A phenylalanine on a loop, with a proline beside it, gave this site its most distinctive feature: a hydrophobic ledge bordering a floor of aromatic strand residues, with charged side chains farther along. The target was an effector binding domain-containing protein from Bacillales, possibly a single domain of it, and the binder was a 63-residue minibinder with two helices.

Target sequence: MEVKTIASFECGIIEKEYQLVGQSITANFPKGFPDAAIKVQMDFERRMDEIANSKSKQVLFSPYMSNGIFATYFASLEVDELNEIPDGMMGLELPLMKYAKICCSNRTIDQGYSKLFAWMGENGYKQNQFNDSCPIEIFYLENGAKEEVVEILIPIH

Starting binder: NQEELEESKEKVEEVKAELMEVQDEVLSKMGTGPSPELLALFEYMQQKFFILVSKYVRLKERS

Folding the sequences together gives this model.
Amino acid sequence: MEVKTIASFECGIIEKEYQLVGQSITANFPKGFPDAAIKVQMDFERRMDEIANSKSKQVLFSPYMSNGIFATYFASLEVDELNEIPDGMMGLELPLMKYAKICCSNRTIDQGYSKLFAWMGENGYKQNQFNDSCPIEIFYLENGAKEEVVEILIPIH
Amino acid sequence: NQEELEESKEKVEEVKAELMEVQDEVLSKMGTGPSPELLALFEYMQQKFFILVSKYVRLKERS
Repeated sequence: MEVKTIASFECGIIEKEYQLVGQSITANFPKGFPDAAIKVQMDFERRMDEIANSKSKQVLFSPYMSNGIFATYFASLEVDELNEIPDGMMGLELPLMKYAKICCSNRTIDQGYSKLFAWMGENGYKQNQFNDSCPIEIFYLENGAKEEVVEILIPIH
Repeated sequence: NQEELEESKEKVEEVKAELMEVQDEVLSKMGTGPSPELLALFEYMQQKFFILVSKYVRLKERS
């Protein structure tokens, strides 16, 4: 199968804010990973249908953040309003921010990361590491397709 | 496929071990201040690790 469309490696800039509903997990870093990320995504995928006001149940958002000792990993869906949060879930507001993004797939995420940072360097973009900024991974689930479209978003100044 | 999944897990564990070494060095220098170069390496490796974690998690969920 030709995968060039899925793994296009198309880079660009987007300016977006996000309202997300889902689950998070915080664990020792890096020792608690990948197990923590597996658990939160697996638990959330079983409960995604409980989020009645999601924009799509086929687009999964995973922002992540670390202080170098602990890390928090999210599994969430985008919503229009944070007004109906299922029991045991949380709302997360990500403020309006610029992101450098690349389109890849679940099989090429590592290549996507490398290419995105190279593209950022070539174009003079620098990652924003201030409070309230975090990288975001967006997974396009396509009804259980084995190869998923993935977008990597790196906040930039 | 199962081979890709196992390769992805191995890569996660390889980078995890490398990241733990860099983390230990950063922590050992907290009193004197880690160099900007060491801190940049640590940030780079943290991001690399998370990307590989996400790859493994998604391959596992689709396996």

Every structure and binding outcome here was predicted by computer, and none was measured in the laboratory. Each mutant carried one swap in the binder, made in the best design so far and judged against it.

## Phe42Trp

Phe42, in the binder's second helix, rested on the target's loop residue Gly68. After Phe42Trp, predicted binding improved, and the mutant became the best design so far. Tryptophan covered both Gly68 and the target's Ile69. Its larger ring probably buried more of this loop, although contacts also shifted elsewhere, including the loss of hydrogen bonds to the target's Ser66 and Gly68.

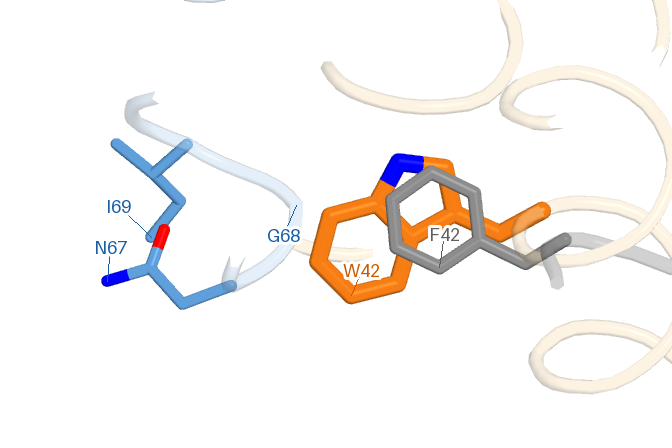
Phe42Trp beside the target's Asn67, Gly68 and Ile69, with the old side chain gray, the new one orange and target residues blue. Here and below, any dashes link polar atoms that lie close in one sampled model; the description keeps to bonds found in a majority of the models.

## Lys55Tyr

Lys55, in the second helix, formed a salt bridge with the target's Asp110 and a hydrogen bond to its Arg107 backbone. Next to the best design so far, Lys55Tyr was predicted to bind far worse, and lysine stayed. The mutant could not be placed reliably on the target, so its contacts were unknown. A rigid, neutral ring presumably could not replace a flexible chain delivering a positive charge.

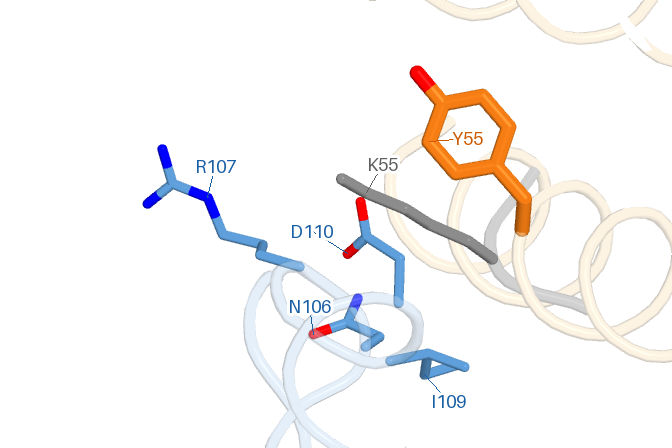
Lys55Tyr, overlaid on the earlier design's pose, near the target's Arg107, Ile109 and Asp110.

## Glu61Met

Near the binder's C-terminus, Glu61 lay close to another negative charge, the target's Glu45. The swap was Glu61Met, and the predicted outcome was an improvement, so it was carried forward alongside Trp42. Methionine lay against Gln41, Met42 and Glu45 on a target helix. Relief of repulsion and added packing probably both helped, though this swap could not separate them.

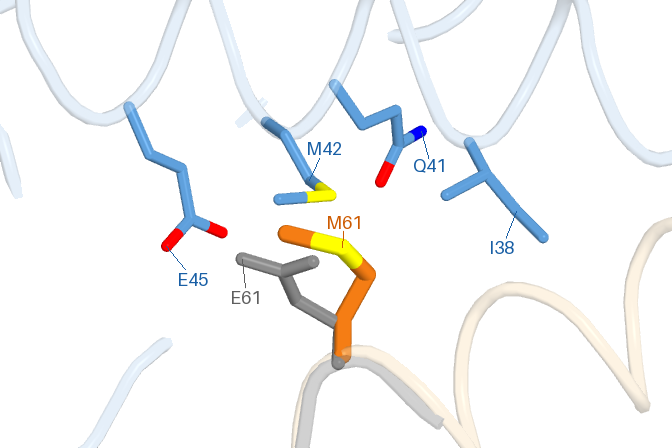
Glu61Met against the target's Gln41, Met42 and Glu45.

## Phe50Ser

Phe50, midway along the second helix, sat on the target's strand residues Tyr64, Tyr73 and Glu137. Predicted binding after Phe50Ser remained comparable, and the swap was not kept. Serine only grazed the target's Phe29 and Tyr64. The ring apparently contributed less than its central location suggested.

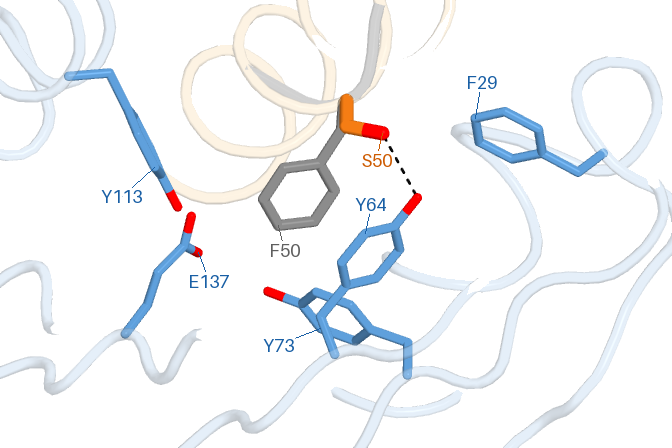
Phe50Ser among the target's Phe29, Tyr64, Tyr73 and Glu137.

## Phe50Tyr

Phe50Tyr added a hydroxyl to the same ring over the target's Tyr64, Tyr73 and Glu137. The mutant was predicted to bind about as well as the best design so far, which stood. Tyrosine kept touching Tyr64 and formed a hydrogen bond to Glu137, but left Tyr73. Such a bond may do little more than replace one with water.

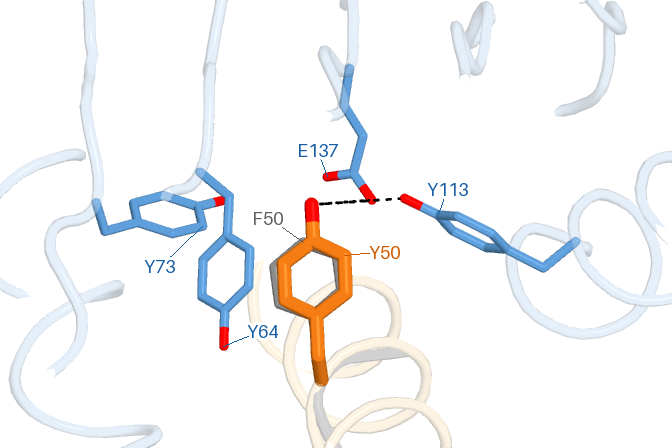
Phe50Tyr near the target's Tyr64, Tyr73 and Glu137.

## Glu4Asp

Glu4, early in the first helix, lay against the target's Arg107 and formed a salt bridge with it. It was shortened by Glu4Asp, with no real change in predicted binding, and glutamate stayed. Aspartate held the salt bridge without the packing, suggesting that the extra length mattered little.

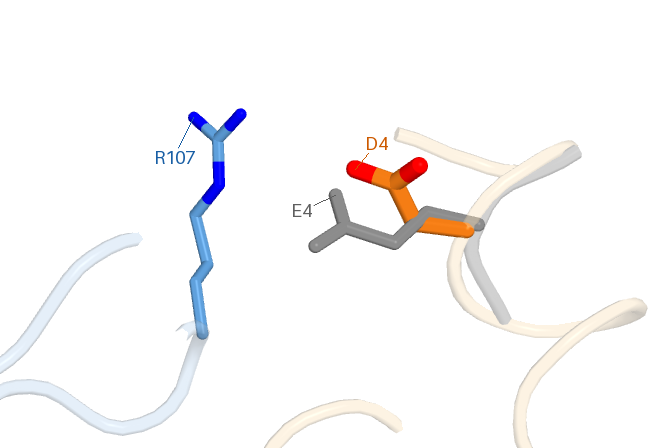
Glu4Asp beside the target's Arg107.

## Arg58Asn

Arg58, late in the second helix, made salt bridges with the target's Glu45 and Glu148, hydrogen-bonded to its Gln41 and leaned on its Ile109 and Phe139. With Arg58Asn, predicted binding deteriorated, and the swap was dropped. Asparagine touched the target's Asn106, Ile109 and Phe139 but lost the polar links, and the binder's Lys55 lost its hydrogen bond to the target's Arg107. This acidic corner seemed to need arginine's reach and charge.

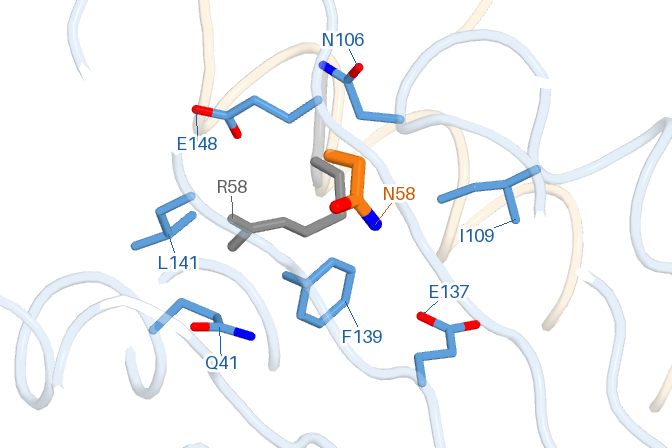
Arg58Asn among the target's Gln41, Asn106, Ile109, Phe139 and Glu148.

## Glu4Gly

Glu4Gly removed the side chain that paired with the target's Arg107. Compared with the best design so far, this mutant was expected to bind about equally well, and it was not adopted. Glycine made no lasting contact. Together with the aspartate result, this suggested a dispensable salt bridge, as is common where water competes for both charges.

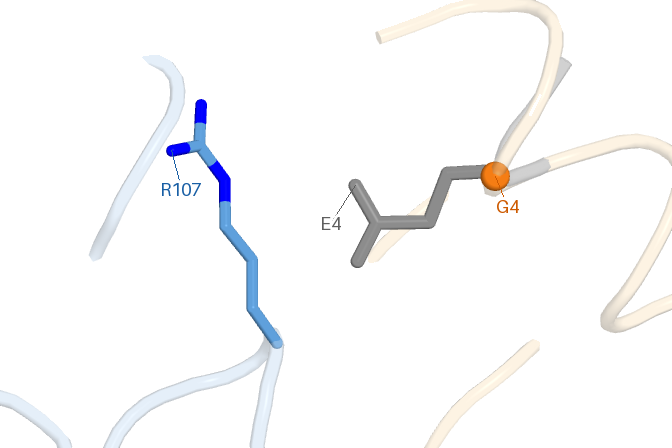
Glu4Gly near the target's Arg107.

## Phe50Trp

Phe50Trp enlarged the ring resting on the target's Tyr64, Tyr73 and Glu137. The computed outcome was essentially no change, so phenylalanine remained. Tryptophan spread across the target's Phe29, Phe33, Tyr64, Ala71 and Tyr73, while the binder's Trp42 lost the target's Ile69 and its Arg58 lost the salt bridge to Glu45. Local gains may have been offset elsewhere, or the position may simply have mattered little.

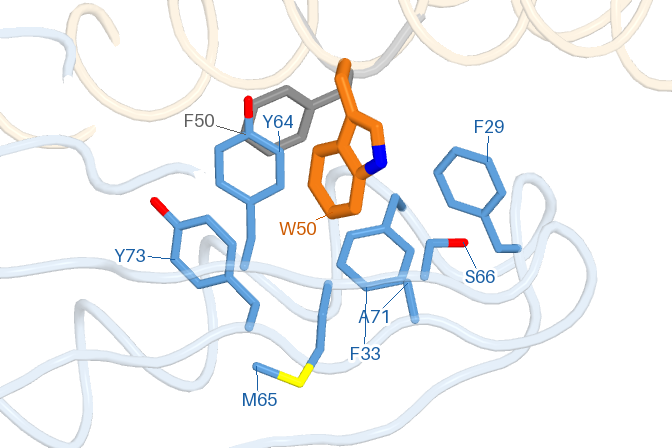
Phe50Trp among the target's Phe29, Phe33, Tyr64, Ala71 and Tyr73.

## Ser54Ala

Ser54, in the second helix, hydrogen-bonded to the target's Glu137. Modelled binding after Ser54Ala stayed comparable, and serine was retained. Alanine touched the target's Ile109 instead. A little hydrophobic contact, and alanine's liking for helices, may have balanced the missing bond.

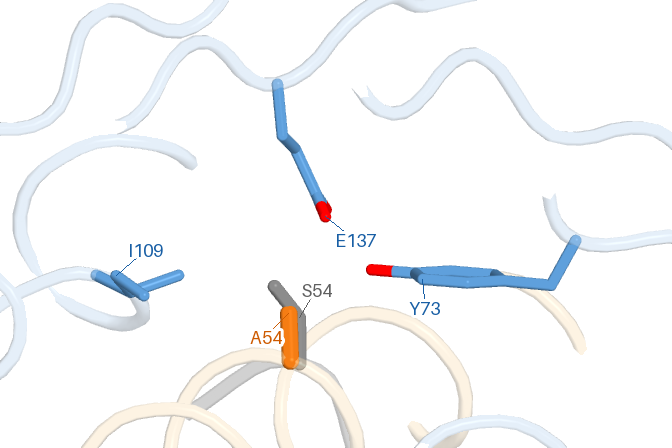
Ser54Ala near the target's Tyr73, Ile109 and Glu137.

## Lys16Arg

Lys16, in the first helix, lay along the target's Pro30 and Lys31 and hydrogen-bonded to the backbone of its Lys31 and Phe33. Lys16Arg was predicted to bind as well as the best design so far, without replacing it. Arginine kept the Pro30 contact and the Phe33 bond but let go of Lys31. Either long, basic side chain appeared to suit this loop.

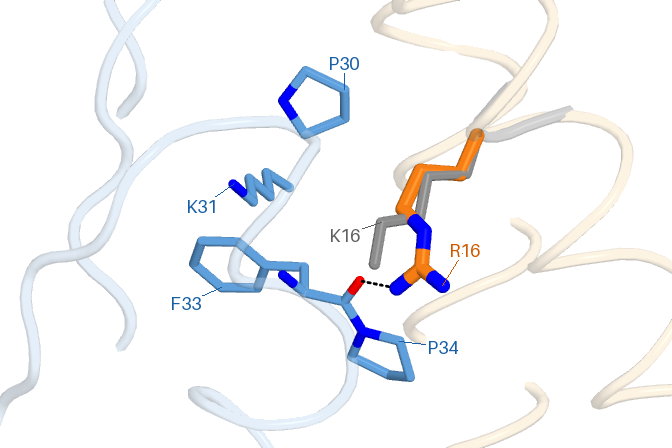
Lys16Arg beside the target's Pro30, Lys31 and Phe33.

## Val53Ala

Val53, in the second helix, pressed against the target's Pro34. It was trimmed by Val53Ala, which brought no clear change in predicted binding and was set aside. Alanine only brushed the proline. The binder's Val12 and Tyr56 also covered Pro34, which may have made the loss easy to absorb.

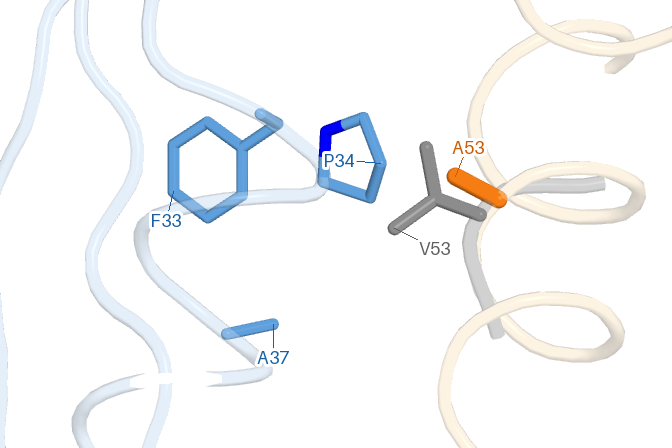
Val53Ala beside the target's Phe33, Pro34 and Ala37.

## Phe50Thr

Phe50Thr put a small, branched side chain where the ring had met the target's Tyr64, Tyr73 and Glu137. Predicted binding remained comparable, and the design was left unchanged. Threonine touched only Tyr64. As with serine, filling this space appeared optional.

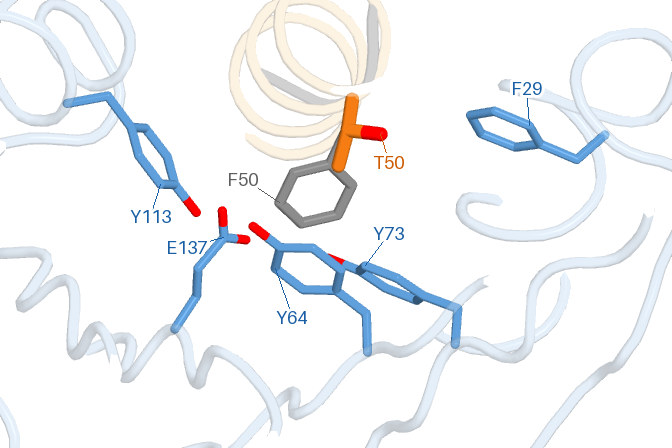
Phe50Thr near the target's Tyr64, Tyr73 and Glu137.

## Phe49Gln

Phe49, in the second helix, nestled against the target's Phe29, Pro30 and Phe33. Against the best design so far, Phe49Gln was predicted to bind far worse, and it was discarded. Glutamine touched Phe29 and the target's Tyr64 but left Pro30 and Phe33, and contacts shifted at several other binder positions. A polar amide was probably a poor substitute for a ring on this hydrophobic ledge. Adjacent phenylalanines in the binder thus differed greatly in apparent importance.

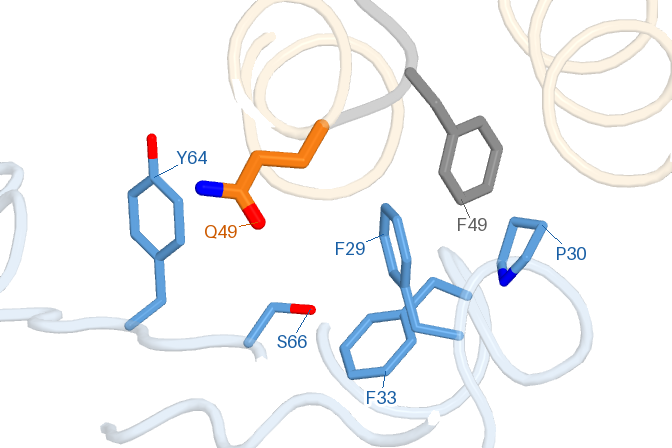
Phe49Gln among the target's Phe29, Pro30, Phe33 and Tyr64.

## Leu19Trp

Leu19 met the target's Phe29 and Pro30 from the first helix. The swap was Leu19Trp, and the predicted result was a decline, so leucine stayed. Tryptophan kept both partners and reached the target's Gly68, while the binder's Glu43 lost a hydrogen bond to the target's Gln129. The contacts offered no clear explanation, though the bulkier ring may have altered how the helices sat.

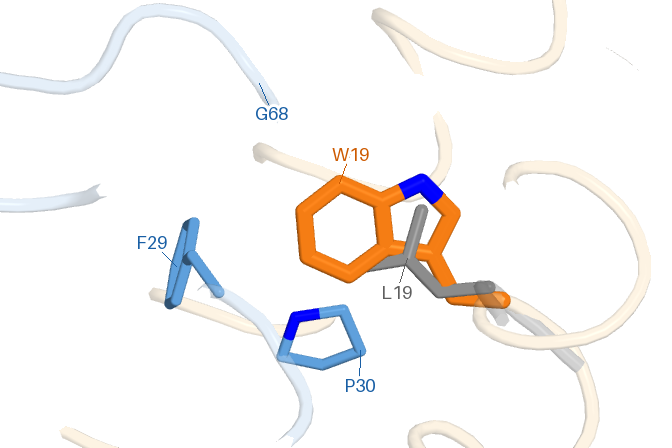
Leu19Trp beside the target's Phe29, Pro30 and Gly68.

## Phe50Met

Phe50Met set a flexible chain in place of the ring on the target's Tyr64, Tyr73 and Glu137. Computed binding was again comparable, and the swap was not carried forward. Methionine touched the target's Phe29, Tyr64 and Tyr73. With small, polar, aromatic and flexible residues all faring alike, the position seemed broadly permissive.

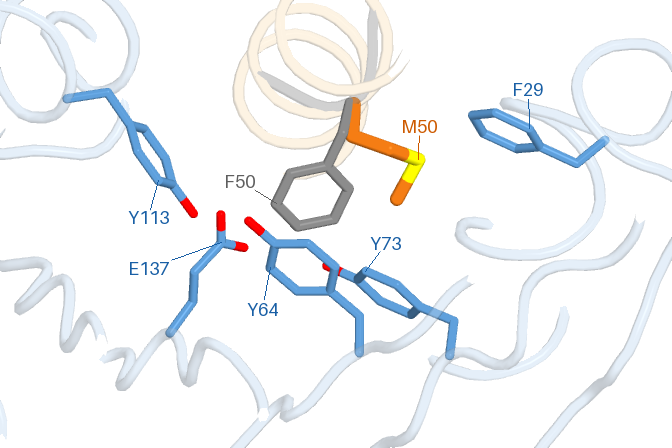
Phe50Met among the target's Phe29, Tyr64 and Tyr73.

## Val57Phe

Val57, in the second helix, fitted against Ala37, Ile38 and Gln41 on a target helix. Val57Phe was predicted to bind worse than the best design so far and was rejected. Phenylalanine kept those partners and added the target's Tyr73 and Phe139. However, the binder's Tyr56 lost contact with Ile38, and its Arg58 lost the hydrogen bond to Gln41. The ring probably wedged its neighbors away from the target.

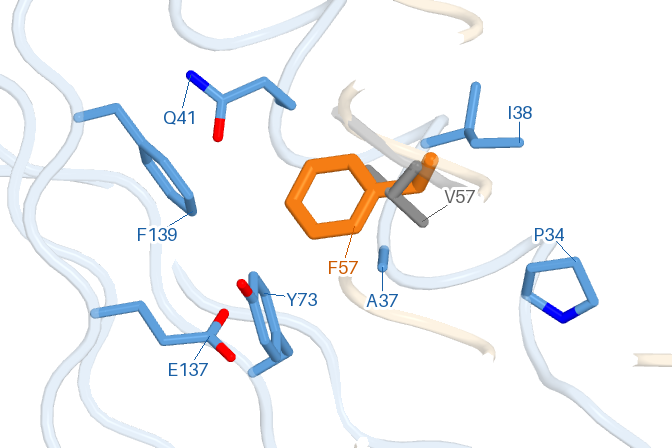
Val57Phe among the target's Ala37, Ile38, Gln41, Tyr73 and Phe139.

## Thr32Ser

Thr32, at the end of the first helix, had no persistent contact with the target. The swap Thr32Ser produced no appreciable change in predicted binding and was not kept. Serine also stayed clear of the target, so this conservative change presumably left the interface alone.

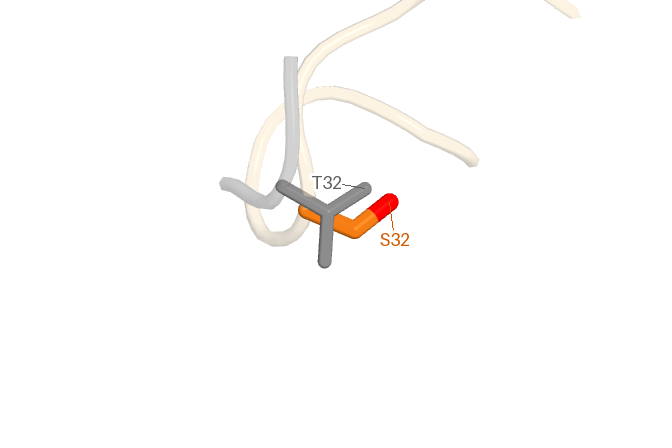
Thr32Ser, with no target residue near enough to be drawn.

## Ile51Lys

Ile51, in the second helix, lay against the target's Asp110 and Tyr113. Predicted binding after Ile51Lys remained comparable, and isoleucine stayed. Lysine kept both contacts and hydrogen-bonded to the target's Ser114, though packing on the target's Phe29 and Phe117 slipped elsewhere. Its hydrocarbon stem probably stood in for isoleucine.

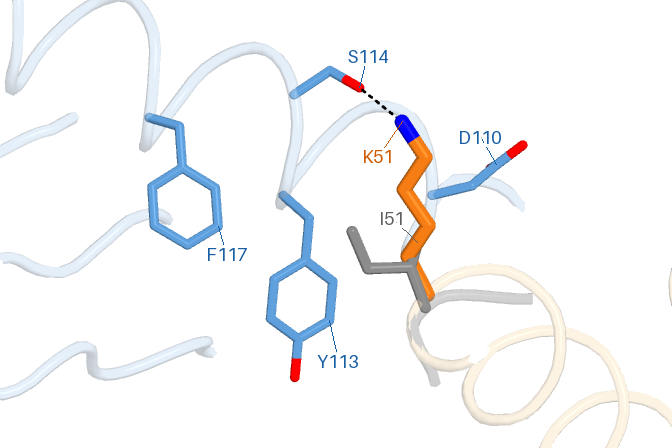
Ile51Lys beside the target's Asp110, Tyr113 and Ser114.

## What the target wanted

The best design overall carried Phe42Trp and Glu61Met. It was predicted to bind far better than the starting binder, with a confidently modelled interface.

Final binder: NQEELEESKEKVEEVKAELMEVQDEVLSKMGTGPSPELLALWEYMQQKFFILVSKYVRLKMRS

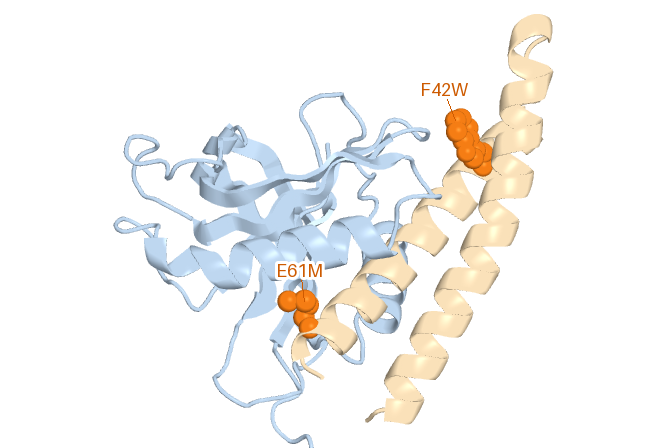
The final complex, with the target pale blue, the binder pale orange and the side chains changed by Phe42Trp and Glu61Met as orange spheres.

The predictions favored an interface built on the binder's Phe49, Lys55 and Arg58. Position 49 called for a hydrophobic ring against the target's Phe29, Pro30 and Phe33. Positions 55 and 58 called for long, positive side chains, the first facing the target's Asp110 and the second its Glu45 and Glu148. Each was probed with just one replacement, so similar residues might also serve. At either end of the second helix, the predictions preferred a large ring at 42, over the target's Gly68 and Ile69, and a neutral, hydrophobic chain at 61, by its Met42 and Glu45.

Binder position 50 accepted everything tried, and positions 4, 16, 32, 51, 53 and 54 tolerated their swaps without predicted gain. The predictions argued against removing the charges at 55 and 58, making 49 polar, placing an acid beside the target's Glu45, or replacing the binder's Leu19 and Val57 with bulky rings, even when those rings touched more of the target.